The nanobody covered a surface of the Acidithiobacillaceae protein-tyrosine-phosphatase formed by two helices and the loop leading into the second. Tyrosine, leucine and proline side chains lay there among charged and polar ones. Every complex described here was a model, and every outcome was predicted from such models rather than measured.

Target sequence: MYKRRAHILFWHPSQPEKAQYAAQLAAELGGEWLIAKANSAEYLWPDLIIALDCDGIPDLERATHTQCKFWPVYSTDPENNLRERILGVIGGFRLLARLDQSTPPQA

Starting nanobody sequence: QLQLVESGGGLVQAGGSLRLSCTASGSTYSMGWFRQGPGKEREFVAVIFSSGGVTYYVDSVKGRFTISRDNAKNTLYLQMNSLKSEDTAVYYCAAKVTFRTFNYYWGKGTRVTVSS

Backbone model:
Amino acid sequence: MYKRRAHILFWHPSQPEKAQYAAQLAAELGGEWLIAKANSAEYLWPDLIIALDCDGIPDLERATHTQCKFWPVYSTDPENNLRERILGVIGGFRLLARLDQSTPPQA
Amino acid sequence: QLQLVESGGGLVQAGGSLRLSCTASGSTYSMGWFRQGPGKEREFVAVIFSSGGVTYYVDSVKGRFTISRDNAKNTLYLQMNSLKSEDTAVYYCAAKVTFRTFNYYWGKGTRVTVSS
Repeated sequence: MYKRRAHILFWHPSQPEKAQYAAQLAAELGGEWLIAKANSAEYLWPDLIIALDCDGIPDLERATHTQCKFWPVYSTDPENNLRERILGVIGGFRLLARLDQSTPPQA
Repeated sequence: QLQLVESGGGLVQAGGSLRLSCTASGSTYSMGWFRQGPGKEREFVAVIFSSGGVTYYVDSVKGRFTISRDNAKNTLYLQMNSLKSEDTAVYYCAAKVTFRTFNYYWGKGTRVTVSS
């Protein structure tokens, strides 16, 4: 059982509108599973940083649990490319919640 | 079935401007423009959400093209400024009626020709 929604930061070094679009789509698809932000300076806030069409993330101090992914998505059909990848992330959250609920309760 | 009707295409000199319109027969979650140049694959140009006004543009048109919509009229616009010969293409209006679909509804396209 999840304790809270996952925090996802979408990031692009020079084109914040790419991050804003991805975050909006994630919020609409992910409802109860995630909270999405775009290009925020709150680098301790995310559980997951997703760098869009770039070779790196900012050299920023981040939480030790924070995971990073690199998505090459802005090409010929960026909305469907993003949708597919976001649904994959949500599917992973749903699987983890299912596995956590199967752990026997402790007295 | 959602119907999309484009207008505003034509012949224009390089450096000129053109405004495309697309009228949708109903509400949409997102609308956008794609284009297909001679001998090329169809490529994404710009998109706008129905709410919040979040937009995104392909790099080659950023700063020159402006996407906008009038939700009361179900109409999408593309203002194209500083046109280049590379912008010559058939421009297609595209829309999604729900946020969970992978399927676009498409207009028939409007031709834009940029002469040097």

Residues are numbered sequentially along each chain, without an antibody numbering scheme. Each design was made from, and compared with, the best sequence so far, called the parent sequence.

## Design 1: positions 30 and 56

With tyrosine in place of Ser30 and glutamine in place of Tyr56, computed binding went down sharply. Ser30 had hydrogen-bonded to target Glu79, while Tyr56 had rested against target Lys18, Tyr21, Tyr74 and Pro78. The variant could not be placed reliably, so its contacts were unknown. Crowding at position 30 and loss of the ring at 56 were both plausible causes.

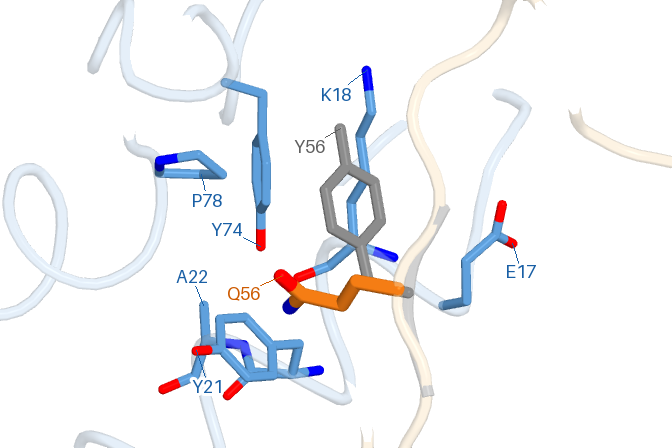
Glutamine (orange) in place of Tyr56 (gray), laid onto the earlier pose, with target residues including Lys18, Tyr21, Tyr74 and Pro78 in blue. In every panel, a dashed line is a polar contact in that particular model; some don't hold up in repeat predictions, and the text doesn't count them.

## Design 2: position 99

Computed binding went up with isoleucine in place of Phe99. Both residues lay against target Glu28 and Leu29 and made a backbone hydrogen bond to target Arg83. The difference appeared next door, where binder Arg100 gained a hydrogen bond to the backbone of target Leu29. The smaller, still nonpolar side chain may have let the loop settle more comfortably. This design became the parent sequence.

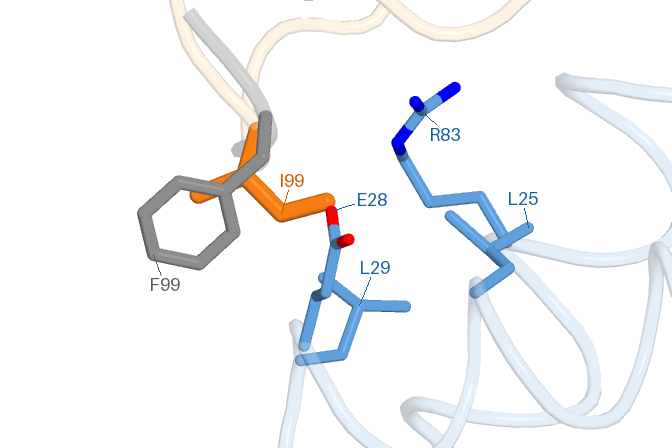
Isoleucine in place of Phe99, with target Leu25, Glu28, Leu29 and Arg83.

## Design 3: positions 55 and 56

Proline in place of Thr55, together with tryptophan in place of Tyr56, sent computed binding up sharply. Position 55 only grazed the target before and after. Trp56 kept the tyrosine's contacts with target Lys18, Tyr21 and Pro78 and also reached Val73 and Leu82. Nearby, binder Gly52 gained a backbone hydrogen bond to target Gln24, and binder Val54 traded target Tyr21 and Gln24 for Glu17.

The larger indole ring probably buried more nonpolar surface between the helices, although proline may also have helped by restricting the backbone. Both replacements were carried into the new parent sequence.

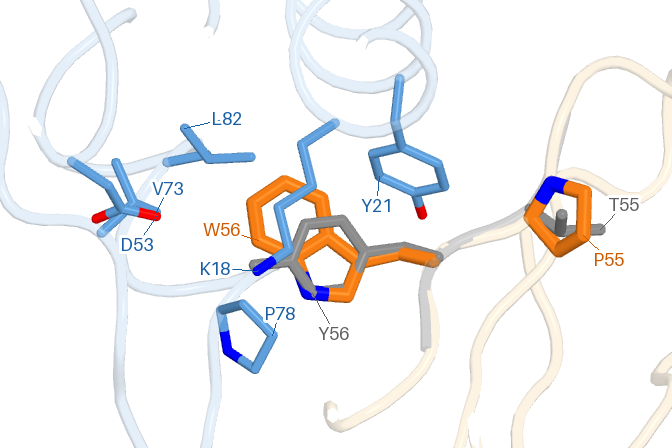
Tryptophan in place of Tyr56 and proline in place of Thr55, with target residues including Lys18, Tyr21, Val73, Pro78 and Leu82.

## Design 4: positions 47 and 49

Methionine in place of Val47 and glutamate in place of Phe49 brought computed binding down steeply. Both original residues had touched target Tyr21, and Phe49 had also covered target Gln24 and Leu25. No dependable pose emerged for the variant. Burying a carboxylate against nonpolar groups is costly, which offered one explanation, though the longer methionine could have contributed.

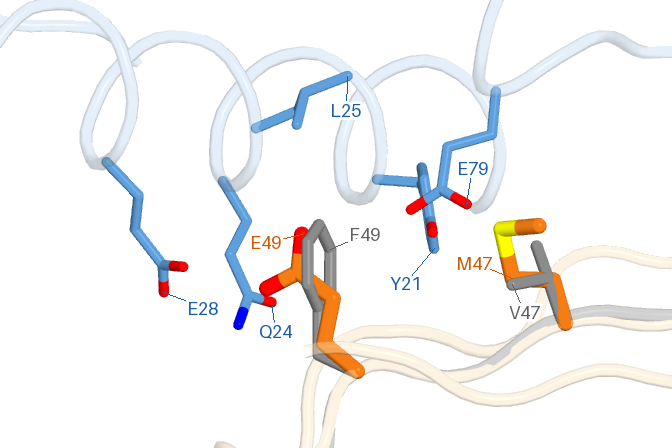
Methionine in place of Val47 and glutamate in place of Phe49, laid onto the earlier pose near target Tyr21, Gln24 and Leu25.

## Design 5: positions 29 and 52

With arginine in place of Tyr29 and leucine in place of Gly52, computed binding went down by a large margin. Tyr29 had both leaned on and hydrogen-bonded to target Glu28, with which the arginine formed a salt bridge. Leu52 lost the glycine's backbone hydrogen bond to target Gln24, and binder Phe102 drew away from target Arg83 and Glu84. The new charge pair apparently did not make up for these losses.

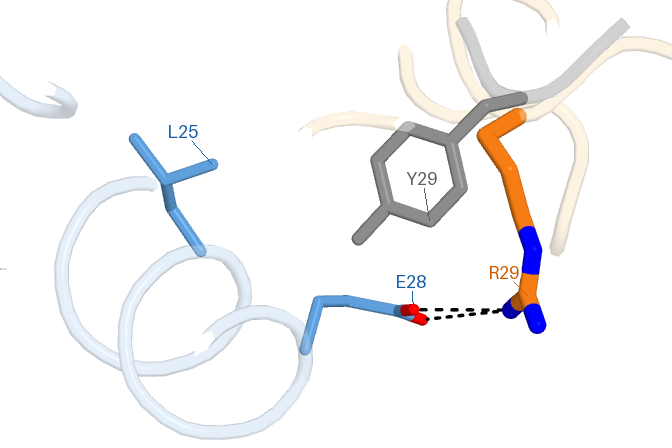
Arginine in place of Tyr29, with target Leu25 and Glu28.

## Design 6: position 49

Lysine in place of Phe49 drove computed binding far down. The phenyl ring had lain across target Tyr21, Gln24 and Leu25, whereas the lysine variant had no trustworthy placement. Charges of both signs at this position had now accompanied large losses, suggesting that this patch of the target tolerated a charged partner poorly.

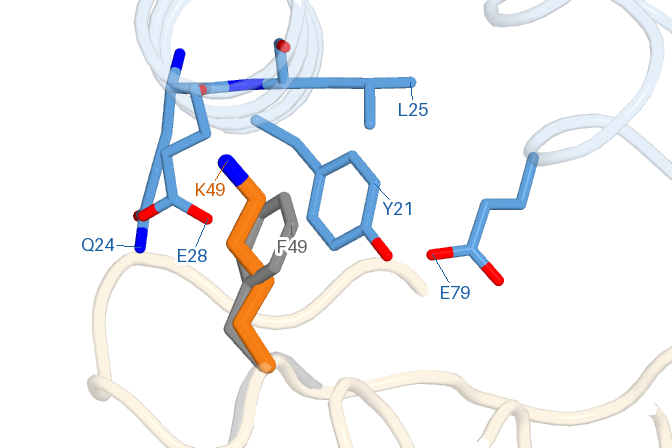
Lysine in place of Phe49, laid onto the earlier pose near target Tyr21, Gln24 and Leu25.

## Design 7: positions 51 and 54

Given threonine in place of Ser51 and leucine in place of Val54, computed binding went down. Position 51 still hydrogen-bonded to target Gln24, and position 54 still sat against target Glu17 and Gln20. The contacts did not explain the decline.

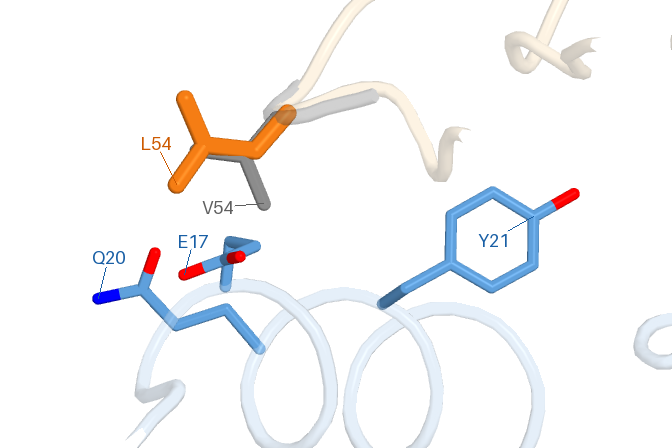
Leucine in place of Val54, with target Glu17, Gln20 and Tyr21.

## Design 8: positions 56 and 102

Glutamine in place of Trp56 was combined with isoleucine in place of Phe102, and computed binding went down sharply. Gln56 hydrogen-bonded to the backbone of target Glu17 but no longer reached target Val73, Pro78 or Leu82. Ile102 stayed against target Asn80, keeping the backbone hydrogen bond, but gave up target Arg83, Glu84 and Leu87. Removing two aromatic rings probably cost more in buried surface than the new polar contacts returned.

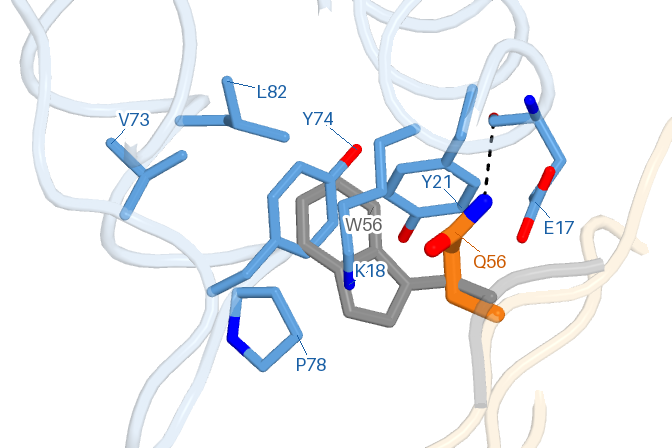
Glutamine in place of Trp56, with target residues including Glu17, Tyr21, Val73, Pro78 and Leu82.

## Design 9: positions 54 and 102

Leucine in place of both Val54 and Phe102 took computed binding down. Position 54 kept the same partners. Leu102 retained target Asn80 and Glu84 but fell short of Arg83 and Leu87, suggesting that a nonpolar side chain here also needed the ring's reach. Leu54 had appeared in design 7 as well, however, and might have shared responsibility.

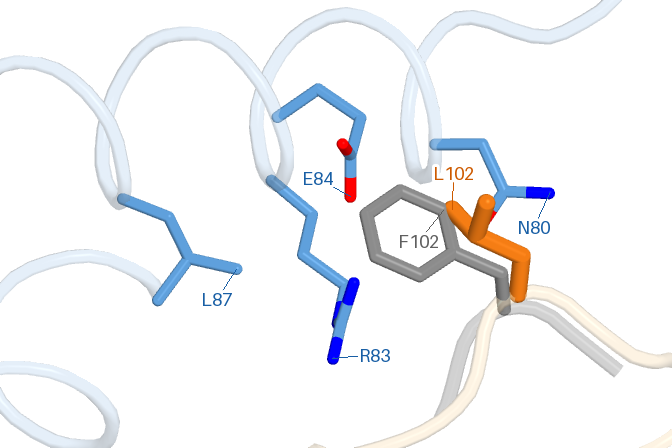
Leucine in place of Phe102, with target Asn80, Arg83, Glu84 and Leu87.

## Design 10: position 56

With aspartate in place of Trp56, computed binding went down. The nanobody adopted a different pose, in which Asp56 formed a salt bridge with target Arg98, outside the original site. A short, charged side chain was presumably a poor substitute for the indole against target Tyr21, Val73, Pro78 and Leu82.

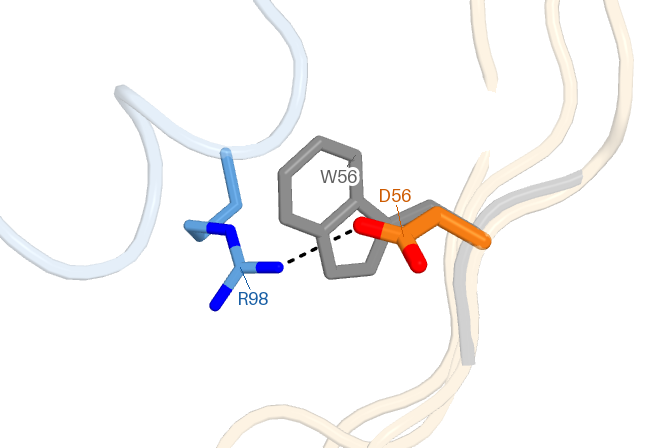
Aspartate in place of Trp56, with the old binder laid onto the new pose and target Arg98 drawn.

## Design 11: position 104

Tryptophan in place of Tyr104 left computed binding about level. The hydrogen bond to target Asp77 survived, while the ring's packing moved from target Asp77 and Asn80 to Glu79. Changes elsewhere may have balanced out: binder Phe44 gained a backbone hydrogen bond with target Thr76, for example, while binder Asp59 lost its salt bridge to target Lys18. The parent sequence kept tyrosine.

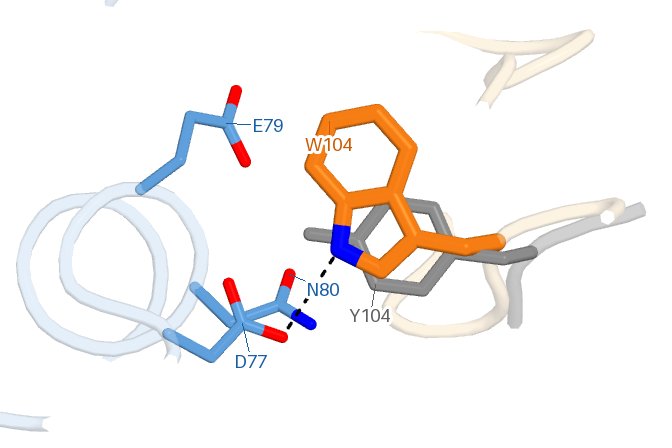
Tryptophan in place of Tyr104, with target Asp77, Glu79 and Asn80.

## Design 12: position 104 again

With serine in place of Tyr104, computed binding was essentially unchanged. Serine made no consistent contact with the target, and binder Lys96 formed a salt bridge with target Glu79 while losing its hydrogen bond to target Asn80. The tyrosine's contacts thus seemed dispensable or readily compensated. The replacement was not kept.

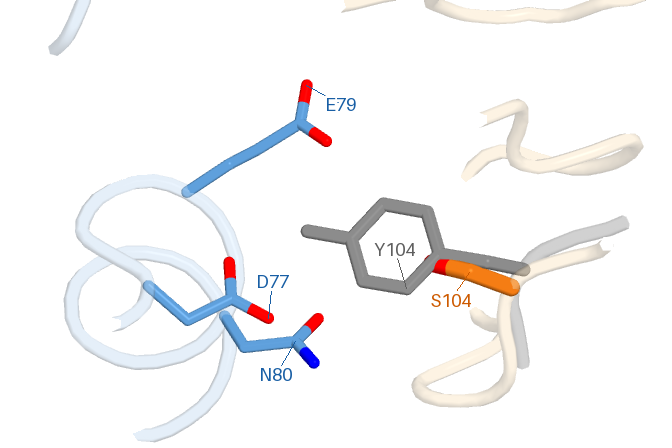
Serine in place of Tyr104, with target Asp77, Glu79 and Asn80.

## Design 13: positions 53 and 56

Tyrosine in place of Gly53 and leucine in place of Trp56 sent computed binding down steeply. Where glycine had only brushed target Gln24, Tyr53 lay against both that residue and target Tyr21. Leu56, however, lost target Val73, Pro78 and Leu82, and binder Tyr29 and Val47 lost their contacts with the first helix. Either the shorter reach at 56 or the added bulk at 53 could have been responsible.

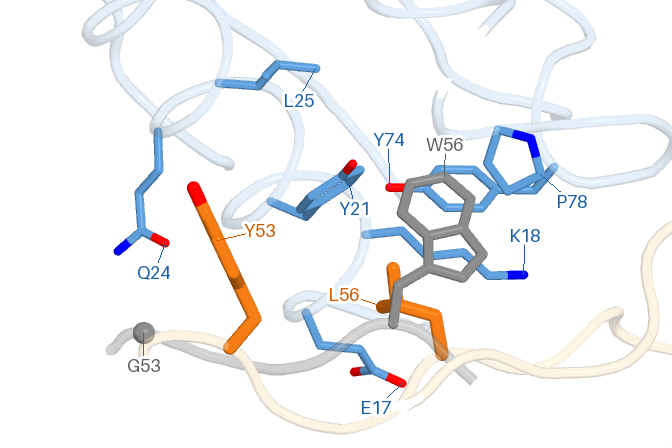
Tyrosine in place of Gly53 and leucine in place of Trp56, with target residues including Glu17, Lys18, Tyr21 and Gln24.

## Design 14: positions 30 and 49

With arginine in place of Ser30 and methionine in place of Phe49, computed binding went far down. Serine's hydrogen bond to target Glu79 gave way to salt bridges with target Glu28 and Glu79 and a hydrogen bond to target Tyr21. Methionine kept the phenylalanine's partners, though binder Lys96 no longer rested on target Glu79 and Arg83. These contacts hardly explained so large a loss. The cost of ordering two flexible side chains and stripping water from arginine was one possibility.

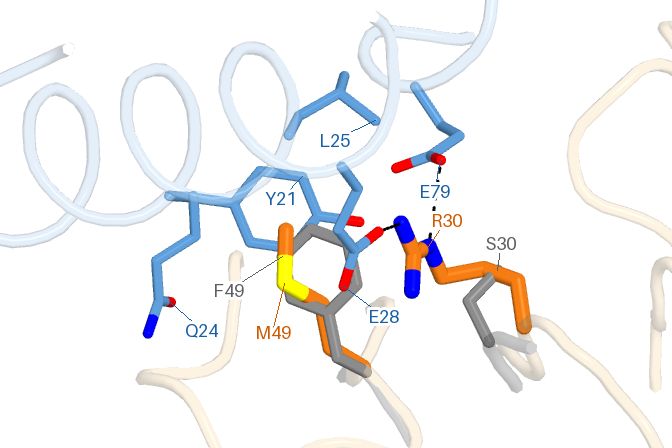
Arginine in place of Ser30 and methionine in place of Phe49, with target Tyr21, Gln24, Leu25, Glu28 and Glu79.

## Design 15: positions 49 and 54

Serine in place of Phe49 was paired with phenylalanine in place of Val54, and computed binding held roughly steady. Ser49 touched only target Tyr21, but Phe54 spread over target Gln20, Tyr21 and Gln24, and binder Ser50 gained a hydrogen bond to target Glu28. The new ring may have compensated for the old one by covering part of the same surface. The parent sequence was retained.

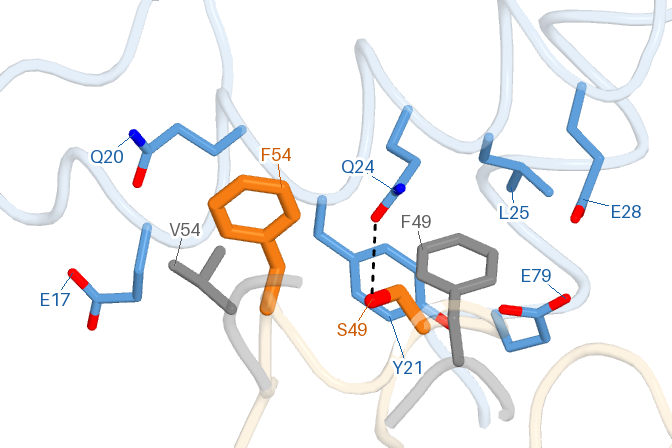
Serine in place of Phe49 and phenylalanine in place of Val54, with target residues including Gln20, Tyr21, Gln24 and Leu25.

## Design 16: positions 47 and 102

Arginine in place of Val47 and tyrosine in place of Phe102 brought computed binding down. Position 47 left target Tyr21 for a salt bridge with target Glu79. Tyr102 kept target Asn80 and Glu84 but lost Arg83 and Leu87, perhaps because its hydroxyl fitted poorly beside the leucine. The two effects could not be separated.

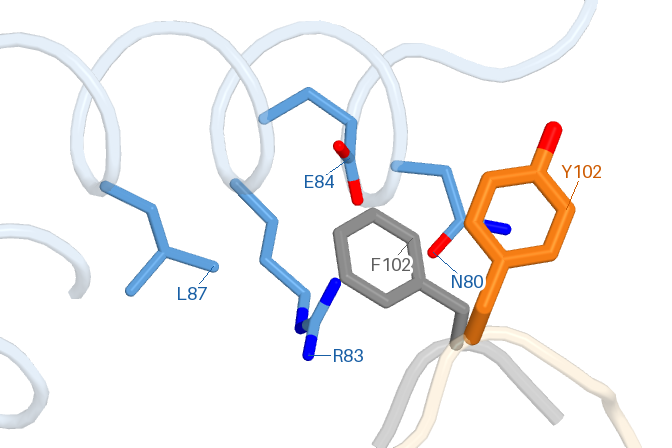
Tyrosine in place of Phe102, with target Asn80, Arg83, Glu84 and Leu87.

## Design 17: position 52

Arginine in place of Gly52 made no appreciable difference to computed binding. The backbone hydrogen bond to target Gln24 persisted, and the side chain added no contact. Glycine therefore did not appear essential for that bond, although it remained in the parent sequence.

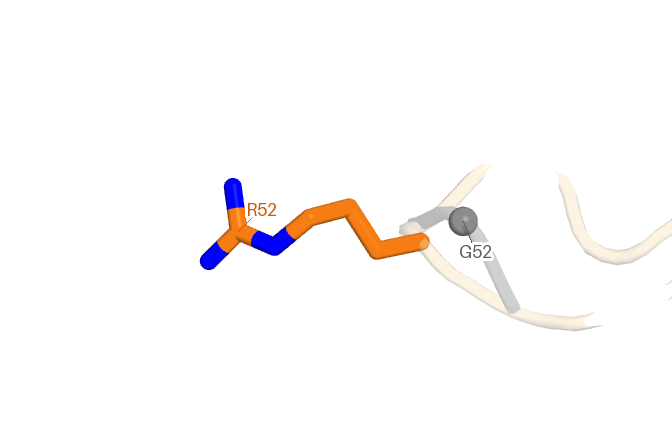
Arginine in place of Gly52, with no target residue close enough to be drawn.

## The resulting nanobody

The best sequence overall was design 3, with proline in place of Thr55, tryptophan in place of Tyr56 and isoleucine in place of Phe99. Its computed binding was far above that of the start, and its interface was predicted with moderate confidence.

Final sequence: QLQLVESGGGLVQAGGSLRLSCTASGSTYSMGWFRQGPGKEREFVAVIFSSGGVPWYVDSVKGRFTISRDNAKNTLYLQMNSLKSEDTAVYYCAAKVTIRTFNYYWGKGTRVTVSS

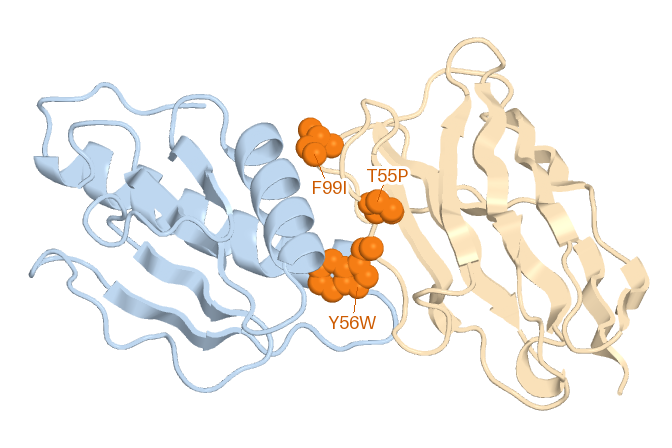
The whole final complex, with the target pale blue, the binder pale orange and the side chains that differ from the start as orange spheres.

## What this target wanted from a binder

The predictions favored broad nonpolar contact with both helices. At binder position 56 they preferred tryptophan, adopted alongside Pro55, which spanned from target Tyr21 to Val73, Pro78 and Leu82. Val47 and Phe49 covered the surface around target Tyr21, although a ring at 54 seemed able to stand in for the one at 49. Isoleucine outranked phenylalanine at 99. At 102, only phenylalanine reached target Leu87, though its alternatives were all tested with a second replacement.

Around this core, binder Tyr29, Ser30, Ser51, Lys96 and the backbone of position 52 supplied modelled hydrogen bonds, while Asp59 and Lys62 paired with target Lys18 and Glu17, respectively. Position 104 accepted both a larger and a smaller side chain.

The predictions disfavored charge at 49 and aspartate at 56, as well as every combination that shrank Trp56, replaced Phe102 or put leucine at 54. Designs that gained salt bridges through arginine at 29, 30 or 47 also ranked lower, each with a second replacement. On this surface, the predictions favored preserving close nonpolar packing over adding charge pairs.